Redesigning a minibinder for chorismate mutase

The target is chorismate mutase from an unclassified Vulcanisaeta.

Target sequence: MLSELRRSIDNIDEELIRLIGERIRLATEIGRVKRSLGLSIIDRDREGEVITRWVEGLGRFGVDVETAIGIAQSIIRASTRAQLVNRLNIGVTIIGSGRVGRTLAKALSAVLMWFFRGMMRSPCLTIS

Starting binder: EVNLSRDELIDKALKEARHIFSDEEVNELMKMFRKFEDDEKIAIDFLKAFLAIMRAINKGPKSVIIRFDD

Folding the sequences together gives this model.
């Protein structure tokens, strides 16, 4: 009945969580390799290939294109953030005399701290 | 350095941000941008600095210097 269907969904979700976790672990390793090779993390051609694979694969189960893209984009974003974690130790120096430089540094600092709050690291801003 | 219009810089910043950030996080960026909406120079400088930082994080230098003129 409904409770059996929900238990089946819970079992599927446990496997999805495991697979997503493994995917993120591999993304972290890929980020380290990209750093050693001097490569940028974001690769738009590769992102397009992944999105296409997800759209085609989910389409076999009747999932519409817009929904499939949303799912793929969420997973890609999680992987991109995992790859960037070793690049957040970047130092950012803002050089500008007076109020304008300080205003921009405060705003950028707030944005960066808010955006990376869950990654245990943030870019470090210095005002000169 | 390309002389982009304000709208072109906004579009570019949103495009860069959506690779990394959720819609909620992008909305917070836009709220902070709107605080400078009445000062075109400050608004442009904010967007240029945000883009420079995002590109540096993507490309991987250990430091970046952003200079603002008066």
């Amino acid at each position: 009945m409904l409770s059996e269907l929900r238990r089946s969904i819970d079992n599927i979700d446990e496997e999805l969580i495991r697979l997503i976790g493994e995917r993120i672990r591999l993304a972290t390793e890929i980020g380290r390799v990209k750093r050693s090779l001097g490569l940028s993390i974001i690769d738009r051609d590769r992102e397009g290939e992944v999105i296409t694979r997800w759209v085609e694969g989910l389409g076999r189960f009747g999932v519409d294109v817009e929904t499939a893209i949303g799912i793929a984009q969420s997973i890609i974003r999680a992987s991109t953030r995992a790859q960037l974690v070793n690049r957040l130790n970047i130092g950012v120096t803002i050089i500008g005399s007076g109020r304008v430089g300080r205003t921009l540094a405060k705003a950028l600092s707030a944005v960066l701290m808010w955006f990376f709050r869950g990654m245990m690291r943030s870019p470090c801003l210095t005002i000169s | 350095e390309v002389n982009l219009s304000r709208d072109e810089l906004i579009d570019k910043a949103l495009k860069e941000a959506r690779h990394i950030f959720s819609d909620e996080e992008v909305n917070e960026l836009m709220k902070m941008f709107r605080k400078f909406e009445d000062d075109e120079k400050i608004a442009i400088d904010f967007l240029k600095a945000f883009l420079a930082i995002m590109r540096a994080i993507n490309k991987g230098p250990k430091s970046v210097i952003i200079r603002f003129d008066d």

The structures and binding effects described here, however plausible, are predictions and have not been measured.

Step 1. Problem: The starting binder is the first baseline. Glu25, in its second helix, forms salt bridges with the target's Arg81 and Arg117 and lies against Trp114 and Phe115. Does asparagine in place of Glu25 affect binding? Solution: It seems to: predicted binding improves, and the variant becomes the baseline. Asn25 keeps only the Phe115 contact, so the salt bridges appear dispensable. A shorter, neutral side chain may sit more comfortably beside these aromatic rings.

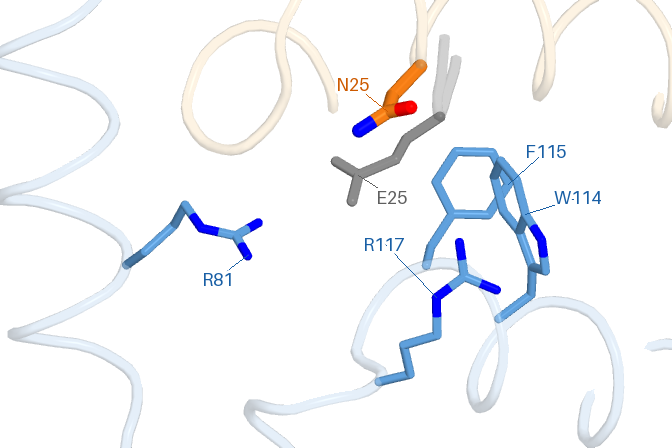
Asparagine in place of Glu25, with the old side chain gray, the new one orange and the target's Arg81, Trp114, Phe115 and Arg117 blue. Only one of the repeated predictions is pictured each time, with dashes for its possible hydrogen bonds; only those that persist from model to model count as bonds in the text.

Step 2. Problem: Glu16, in the binder's first helix, just grazes the target's Arg44. If a variant with leucine in place of Glu16 were built, would it beat the baseline? Solution: Probably not; they are predicted to be even, and the baseline stands. Leu16 only brushes the target's Ile42, presumably burying too little surface to matter.

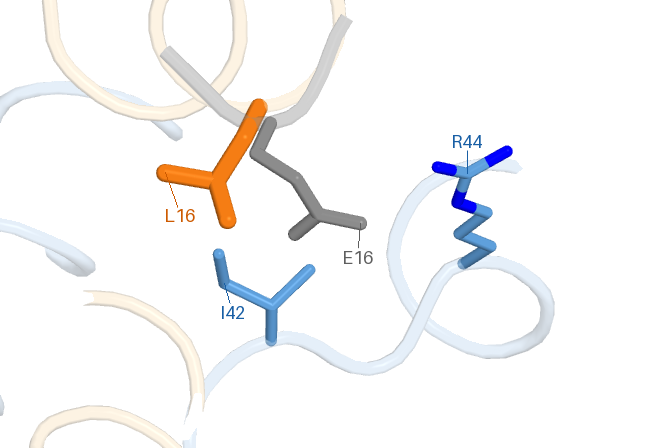
Leucine in place of Glu16, with the target's Ile42 and Arg44.

Step 3. Problem: Ala56, in the binder's third helix, lightly touches the target's Ile90. Does valine in place of Ala56 reduce binding? Solution: Yes, in the prediction it does, so alanine stays. Val56 makes only glancing contact with the target's Arg87 and Ile90, while the binder's Met54 loses the target's Phe116. Valine branches close to the backbone and suits helices less well than alanine, which may unsettle this stretch.

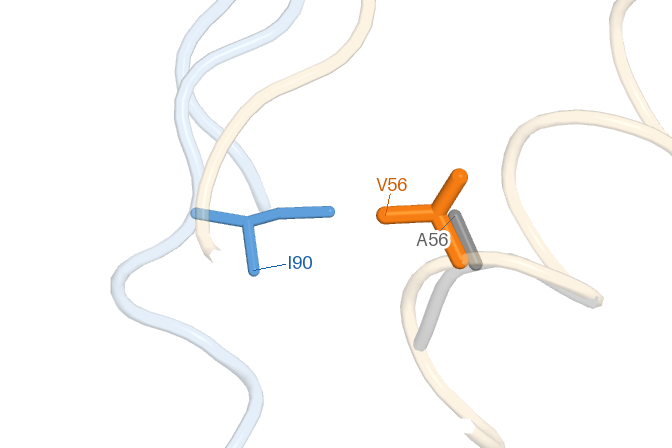
Valine in place of Ala56, with the target's Ile90.

Step 4. Problem: Ala49, also in the binder's third helix, rests against the target's Leu108. How should a variant with phenylalanine in place of Ala49 rank against the baseline? Solution: Below it in predicted binding, and it is dropped. Phe49 still meets Leu108 but finds no new partner. The ring is probably too bulky for the space that a methyl group fills.

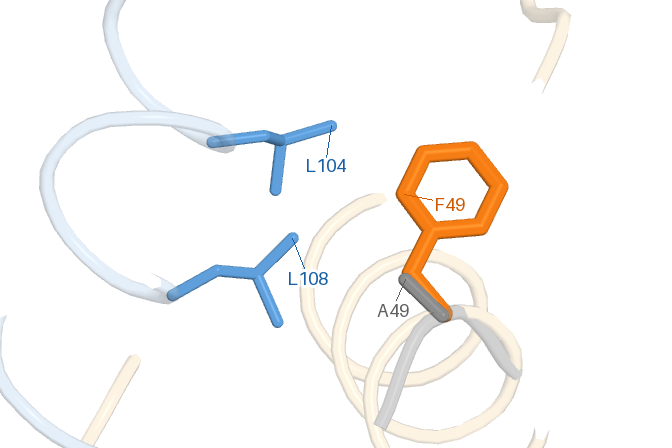
Phenylalanine in place of Ala49, with the target's Leu104 and Leu108.

Step 5. Problem: Phe46, in the binder's third helix, lies across Ala107, Leu108 and Val111 of a target helix. What is the verdict on tryptophan in place of Phe46: tighter, looser or the same? Solution: Looser, as modelled, so phenylalanine stays. Trp46 keeps those partners and also reaches the target's Leu104. The wider double ring may fit this surface less comfortably despite touching more of it.

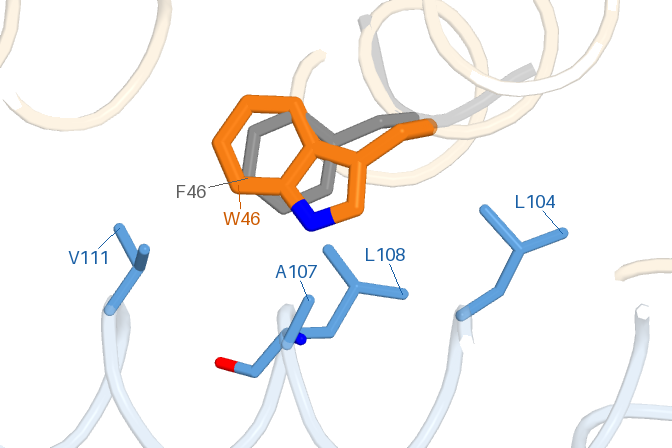
Tryptophan in place of Phe46, with the target's Leu104, Ala107, Leu108 and Val111.

Step 6. Problem: Leu29, in the binder's second helix, leans on the target's Phe115. Does phenylalanine in place of Leu29 affect binding? Solution: It seems to: computed binding weakens, and leucine is kept. Phe29 touches the target's Val111 as well as Phe115, so lost contact does not explain the result. A rigid ring might crowd its neighbours.

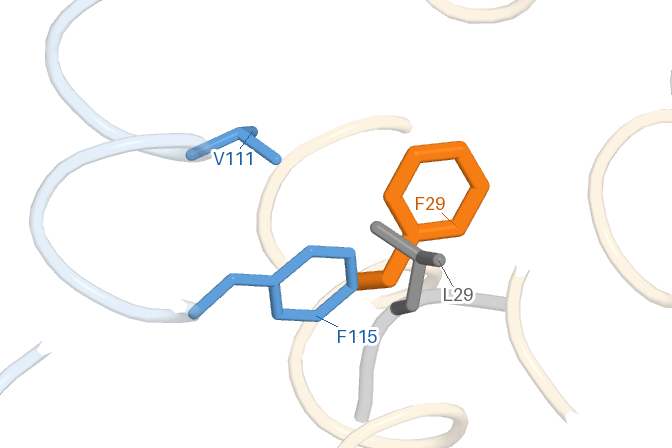
Phenylalanine in place of Leu29, with the target's Val111 and Phe115.

Step 7. Problem: Phe50, in the binder's third helix, sits against the target's Val111 and Leu112. Would a variant with leucine in place of Phe50 outdo the baseline? Solution: Probably not; it is expected to fall short and is set aside. Leu50 only skims the target's Leu108 and Val111, and the binder's Met54 loses the target's Phe116. Leucine is hydrophobic but apparently too small to fill the ring's place.

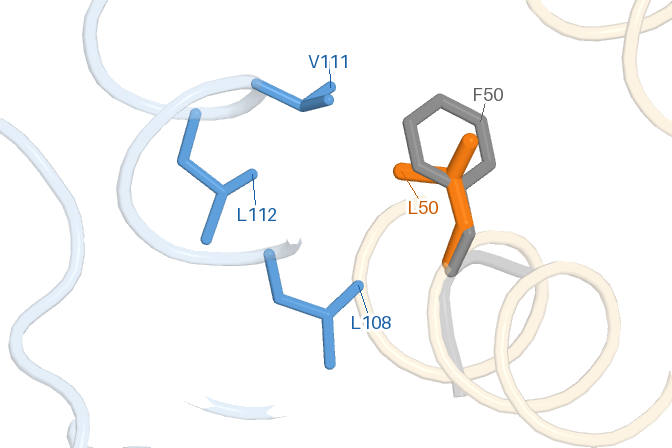
Leucine in place of Phe50, with the target's Leu108, Val111 and Leu112.

Step 8. Problem: The binder's Ala49 still has the target's Leu108 as its partner. Does methionine in place of Ala49 reduce binding? Solution: Yes, predicted binding falls, and alanine remains. Met49 extends to the target's Ile94 and Leu104 while keeping Leu108. Taken with step 4, this suggests that even a flexible chain is hard to accommodate here.

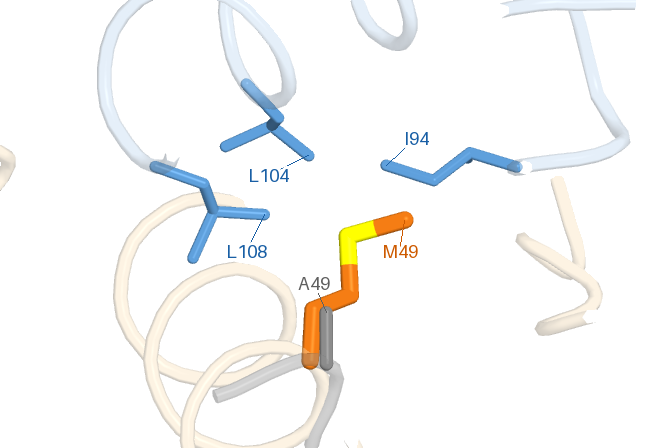
Methionine in place of Ala49, with the target's Ile94, Leu104 and Leu108.

Step 9. Problem: Met54, in the binder's third helix, contacts the target's Phe116. Where should a variant with alanine in place of Met54 rank? Solution: Below the baseline in computed binding, so methionine stays. Ala54 makes no lasting contact with the target, and the binder's Ile57 loses the target's Leu88. Removing the long side chain probably leaves a hydrophobic gap that contacts gained elsewhere cannot offset.

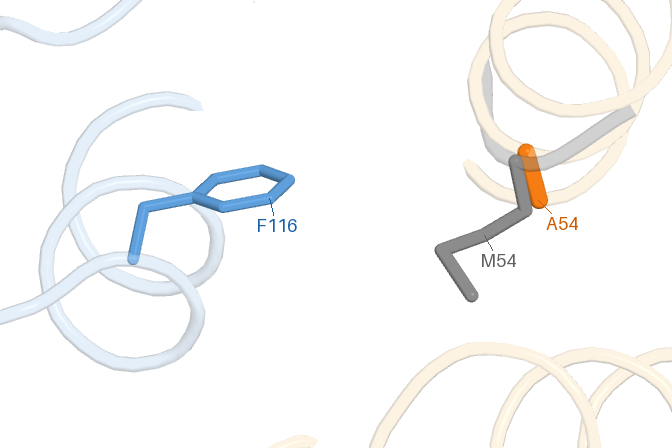
Alanine in place of Met54, with the target's Phe116.

Step 10. Problem: Met32, in the binder's second helix, touches the target's Val111, Trp114 and Phe115. Ile66, in the binder's strand, forms backbone hydrogen bonds with the target's Thr93 and Ile95. With phenylalanine in place of Met32 and leucine in place of Ile66, is binding tighter, looser or the same? Solution: Much tighter in the prediction, and the pair enters the baseline. Phe32 contacts only Val111, while Leu66 preserves the strand pairing and adds contact with the target's Val92. The binder's Ile53 also reaches the target's Leu108. A better hydrophobic fit is plausible, but neither substitution can be credited alone.

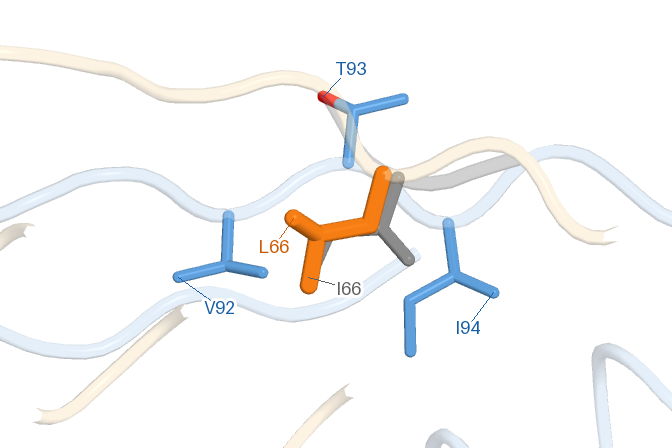
Leucine in place of Ile66, with the target's Val92, Thr93 and Ile94.

Step 11. Problem: In this baseline, the binder's Ala49 again meets the target's Leu108. Does serine in place of Ala49 affect binding? Solution: It seems to: modelled binding weakens, and alanine is retained. Ser49 keeps the Leu108 contact but brings a hydroxyl into nonpolar surroundings, where it probably lacks a hydrogen-bond partner. The position appears to need a side chain that is both small and nonpolar.

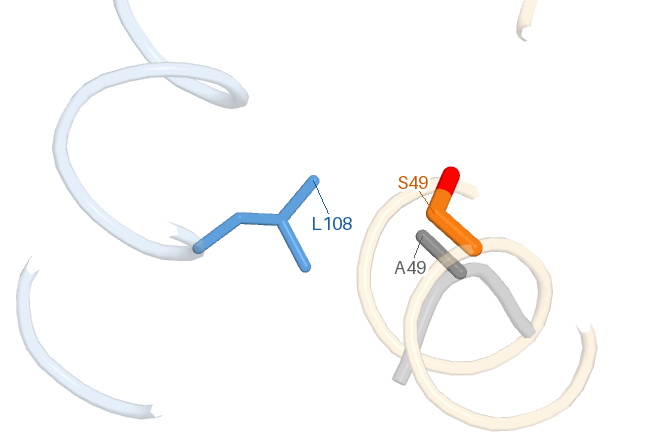
Serine in place of Ala49, with the target's Leu108.

Step 12. Problem: Phe36, in a binder loop, has no persistent contact with the target in this baseline. If built, would a variant with glutamine in place of Phe36 bind more tightly? Solution: Probably not; it is predicted to fall short and is discarded. Gln36 also stays clear of the target, but the binder's Phe46 loses the target's Leu104. The ring at position 36 may help indirectly by supporting the binder's own structure.

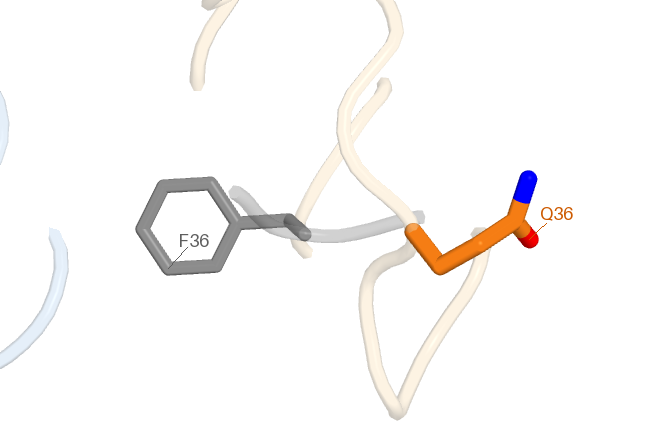
Glutamine in place of Phe36, with the old binder overlaid on the new pose and no target residue near enough to draw.

Step 13. Problem: Asn58, in the binder's third helix, touches the target's Ile42, and its side chain hydrogen-bonds to the backbone of Ile41 and Ile42. Its own backbone bonds to the target's Ile41 and Arg87. Does tryptophan in place of Asn58 reduce binding? Solution: Yes, predicted binding drops sharply, so asparagine stays. Trp58 retains its backbone bonds and presses against the target's Ile41, Ile42 and Leu84, but the side-chain hydrogen bonds vanish. Hydrophobic bulk apparently cannot replace a small amide matched to the backbone of this target loop.

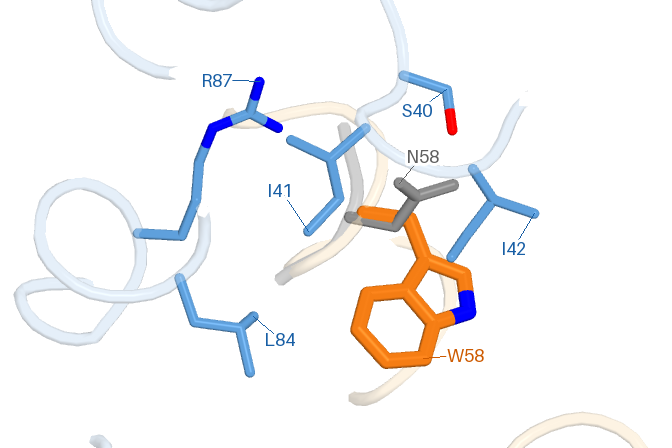
Tryptophan in place of Asn58, with the target's Ser40, Ile41, Ile42, Leu84 and Arg87.

Step 14. Problem: Lys35, in the binder's second helix, makes no regular contact with the target, and Pro61, in the loop before the binder's strand, grazes the target's Ile90. How should a variant with glutamine in place of Lys35 and aspartate in place of Pro61 rank? Solution: Above the baseline in predicted binding, and both substitutions are carried forward. Gln35 brushes the target's Ala107 and Asp61 brushes Ile90, while the binder's Ala17 and Ile20 gain contact with the target's Phe115. The substituted residues touch too little to explain the gain, and their separate contributions are unknown.

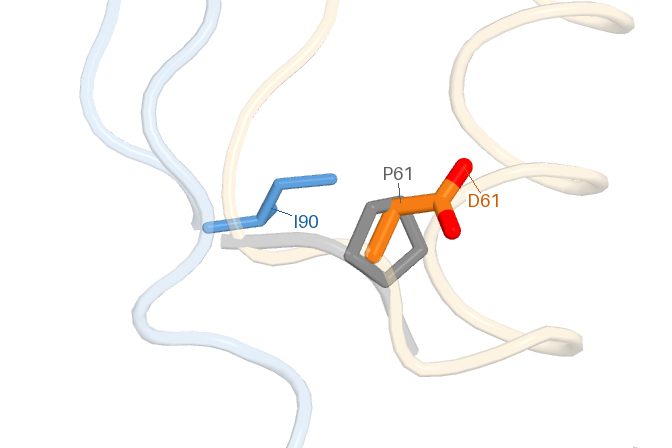
Aspartate in place of Pro61, with the target's Ile90.

Step 15. Problem: Phe21, in the loop after the binder's first helix, lies against the target's Trp114 and Phe115. What is the verdict on serine in place of Phe21: tighter, looser or the same? Solution: Tighter, as computed, and this becomes the baseline. Ser21 keeps only Phe115, while the backbones of the binder's Ile20 and Lys59 gain hydrogen bonds to the target's Arg81 and Arg87, respectively. A smaller residue may let the loop settle more easily against the target.

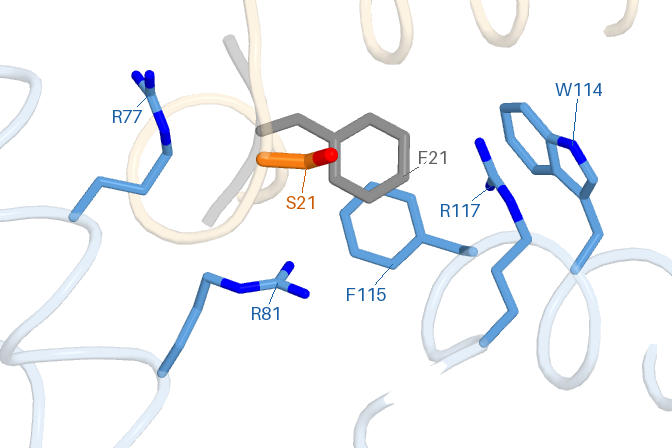
Serine in place of Phe21, with the target's Arg77, Arg81, Trp114, Phe115 and Arg117.

Step 16. Problem: The binder's Phe46 now covers the target's Leu104, Ala107, Leu108 and Val111. Does tyrosine in place of Phe46 affect binding? Solution: It does not appear to in the prediction, and phenylalanine is kept. Tyr46 has the same partners. Alongside step 5, this suggests that a single ring fits the site, with or without a hydroxyl.

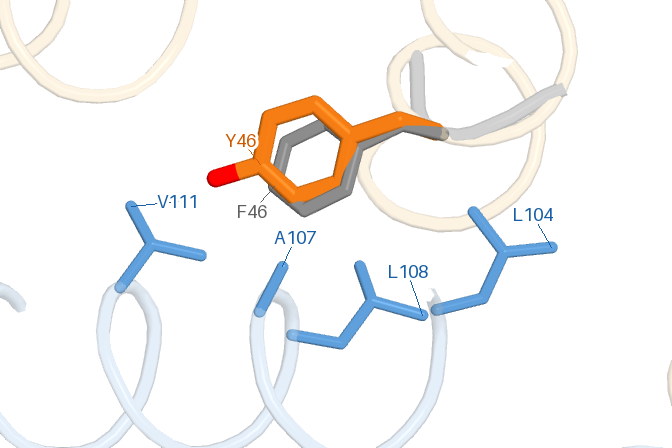
Tyrosine in place of Phe46, with the target's Leu104, Ala107, Leu108 and Val111.

Step 17. Problem: The binder's Ala49 continues to rest on the target's Leu108. Would a variant with leucine in place of Ala49 beat the baseline? Solution: Probably not; it is predicted to fall far short and is rejected. Leu49 adds the target's Ile94 to Leu108, but the binder's Phe50 and Ile53 both lose the target's Leu112. The branched chain may wedge the helices apart, consistent with a site that has little spare room.

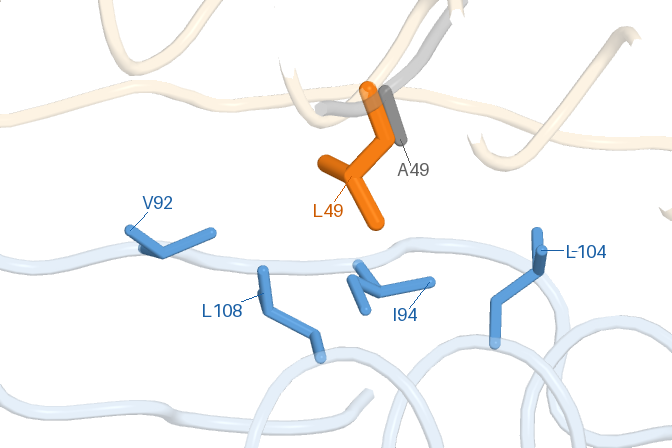
Leucine in place of Ala49, with the target's Val92, Ile94, Leu104 and Leu108.

Step 18. Problem: Arg67, in the binder's strand, lies alongside the target's Ile95. Does threonine in place of Arg67 reduce binding? Solution: No, predicted binding holds, and the baseline is unchanged. Thr67 keeps the Ile95 contact, so arginine's length and charge seem to contribute little.

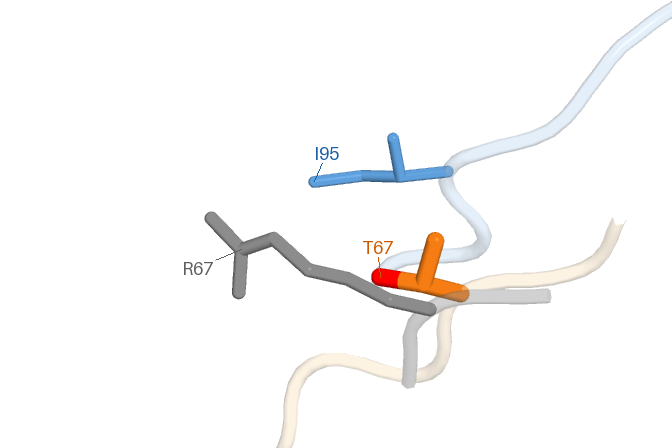
Threonine in place of Arg67, with the target's Ile95.

The best design is the baseline from step 15, carrying Ser21, Asn25, Phe32, Gln35, Asp61 and Leu66. Its interface is modelled with confidence, and it is predicted to bind far better than the starting binder.

Final binder: EVNLSRDELIDKALKEARHISSDENVNELMKFFRQFEDDEKIAIDFLKAFLAIMRAINKGDKSVILRFDD

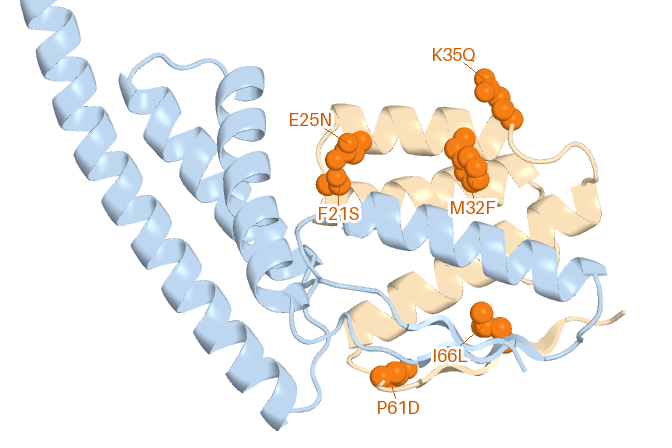
The final complex, with the target pale blue, the binder pale orange and the side chains that differ from the start as orange spheres.

The predictions favor a closely fitted hydrophobic face against the target's helical stretch from Leu104 to Phe116. On the binder, that means a single aromatic ring at position 46, phenylalanine at 50, leucine at 29, methionine at 54 and the small, nonpolar alanine at 49. The binder's Ile20, Ile53 and Ile57 extend this face, though they were never varied. Phe32 and Leu66 are favored as a pair, as are Gln35 and Asp61.

Polar contacts complete the modelled interface. The binder's Lys62, Val64, Leu66 and Phe68 pair through their backbones with the target strand from Gly91 to Ile95, and the binder's Asn58 uses its amide to hold the target's loop at Ile41 and Ile42. Small, neutral, polar residues are favored at binder positions 21 and 25, near the target's Phe115, while 16 and 67 tolerate the changes tried.

The predictions argue against extra bulk at binder positions 29, 49, 56 and 58, tryptophan at 46, a hydroxyl at 49, smaller side chains at 50 and 54, and losing the ring at 36. On this target, they favor a side chain that fits its space over one that merely touches more residues.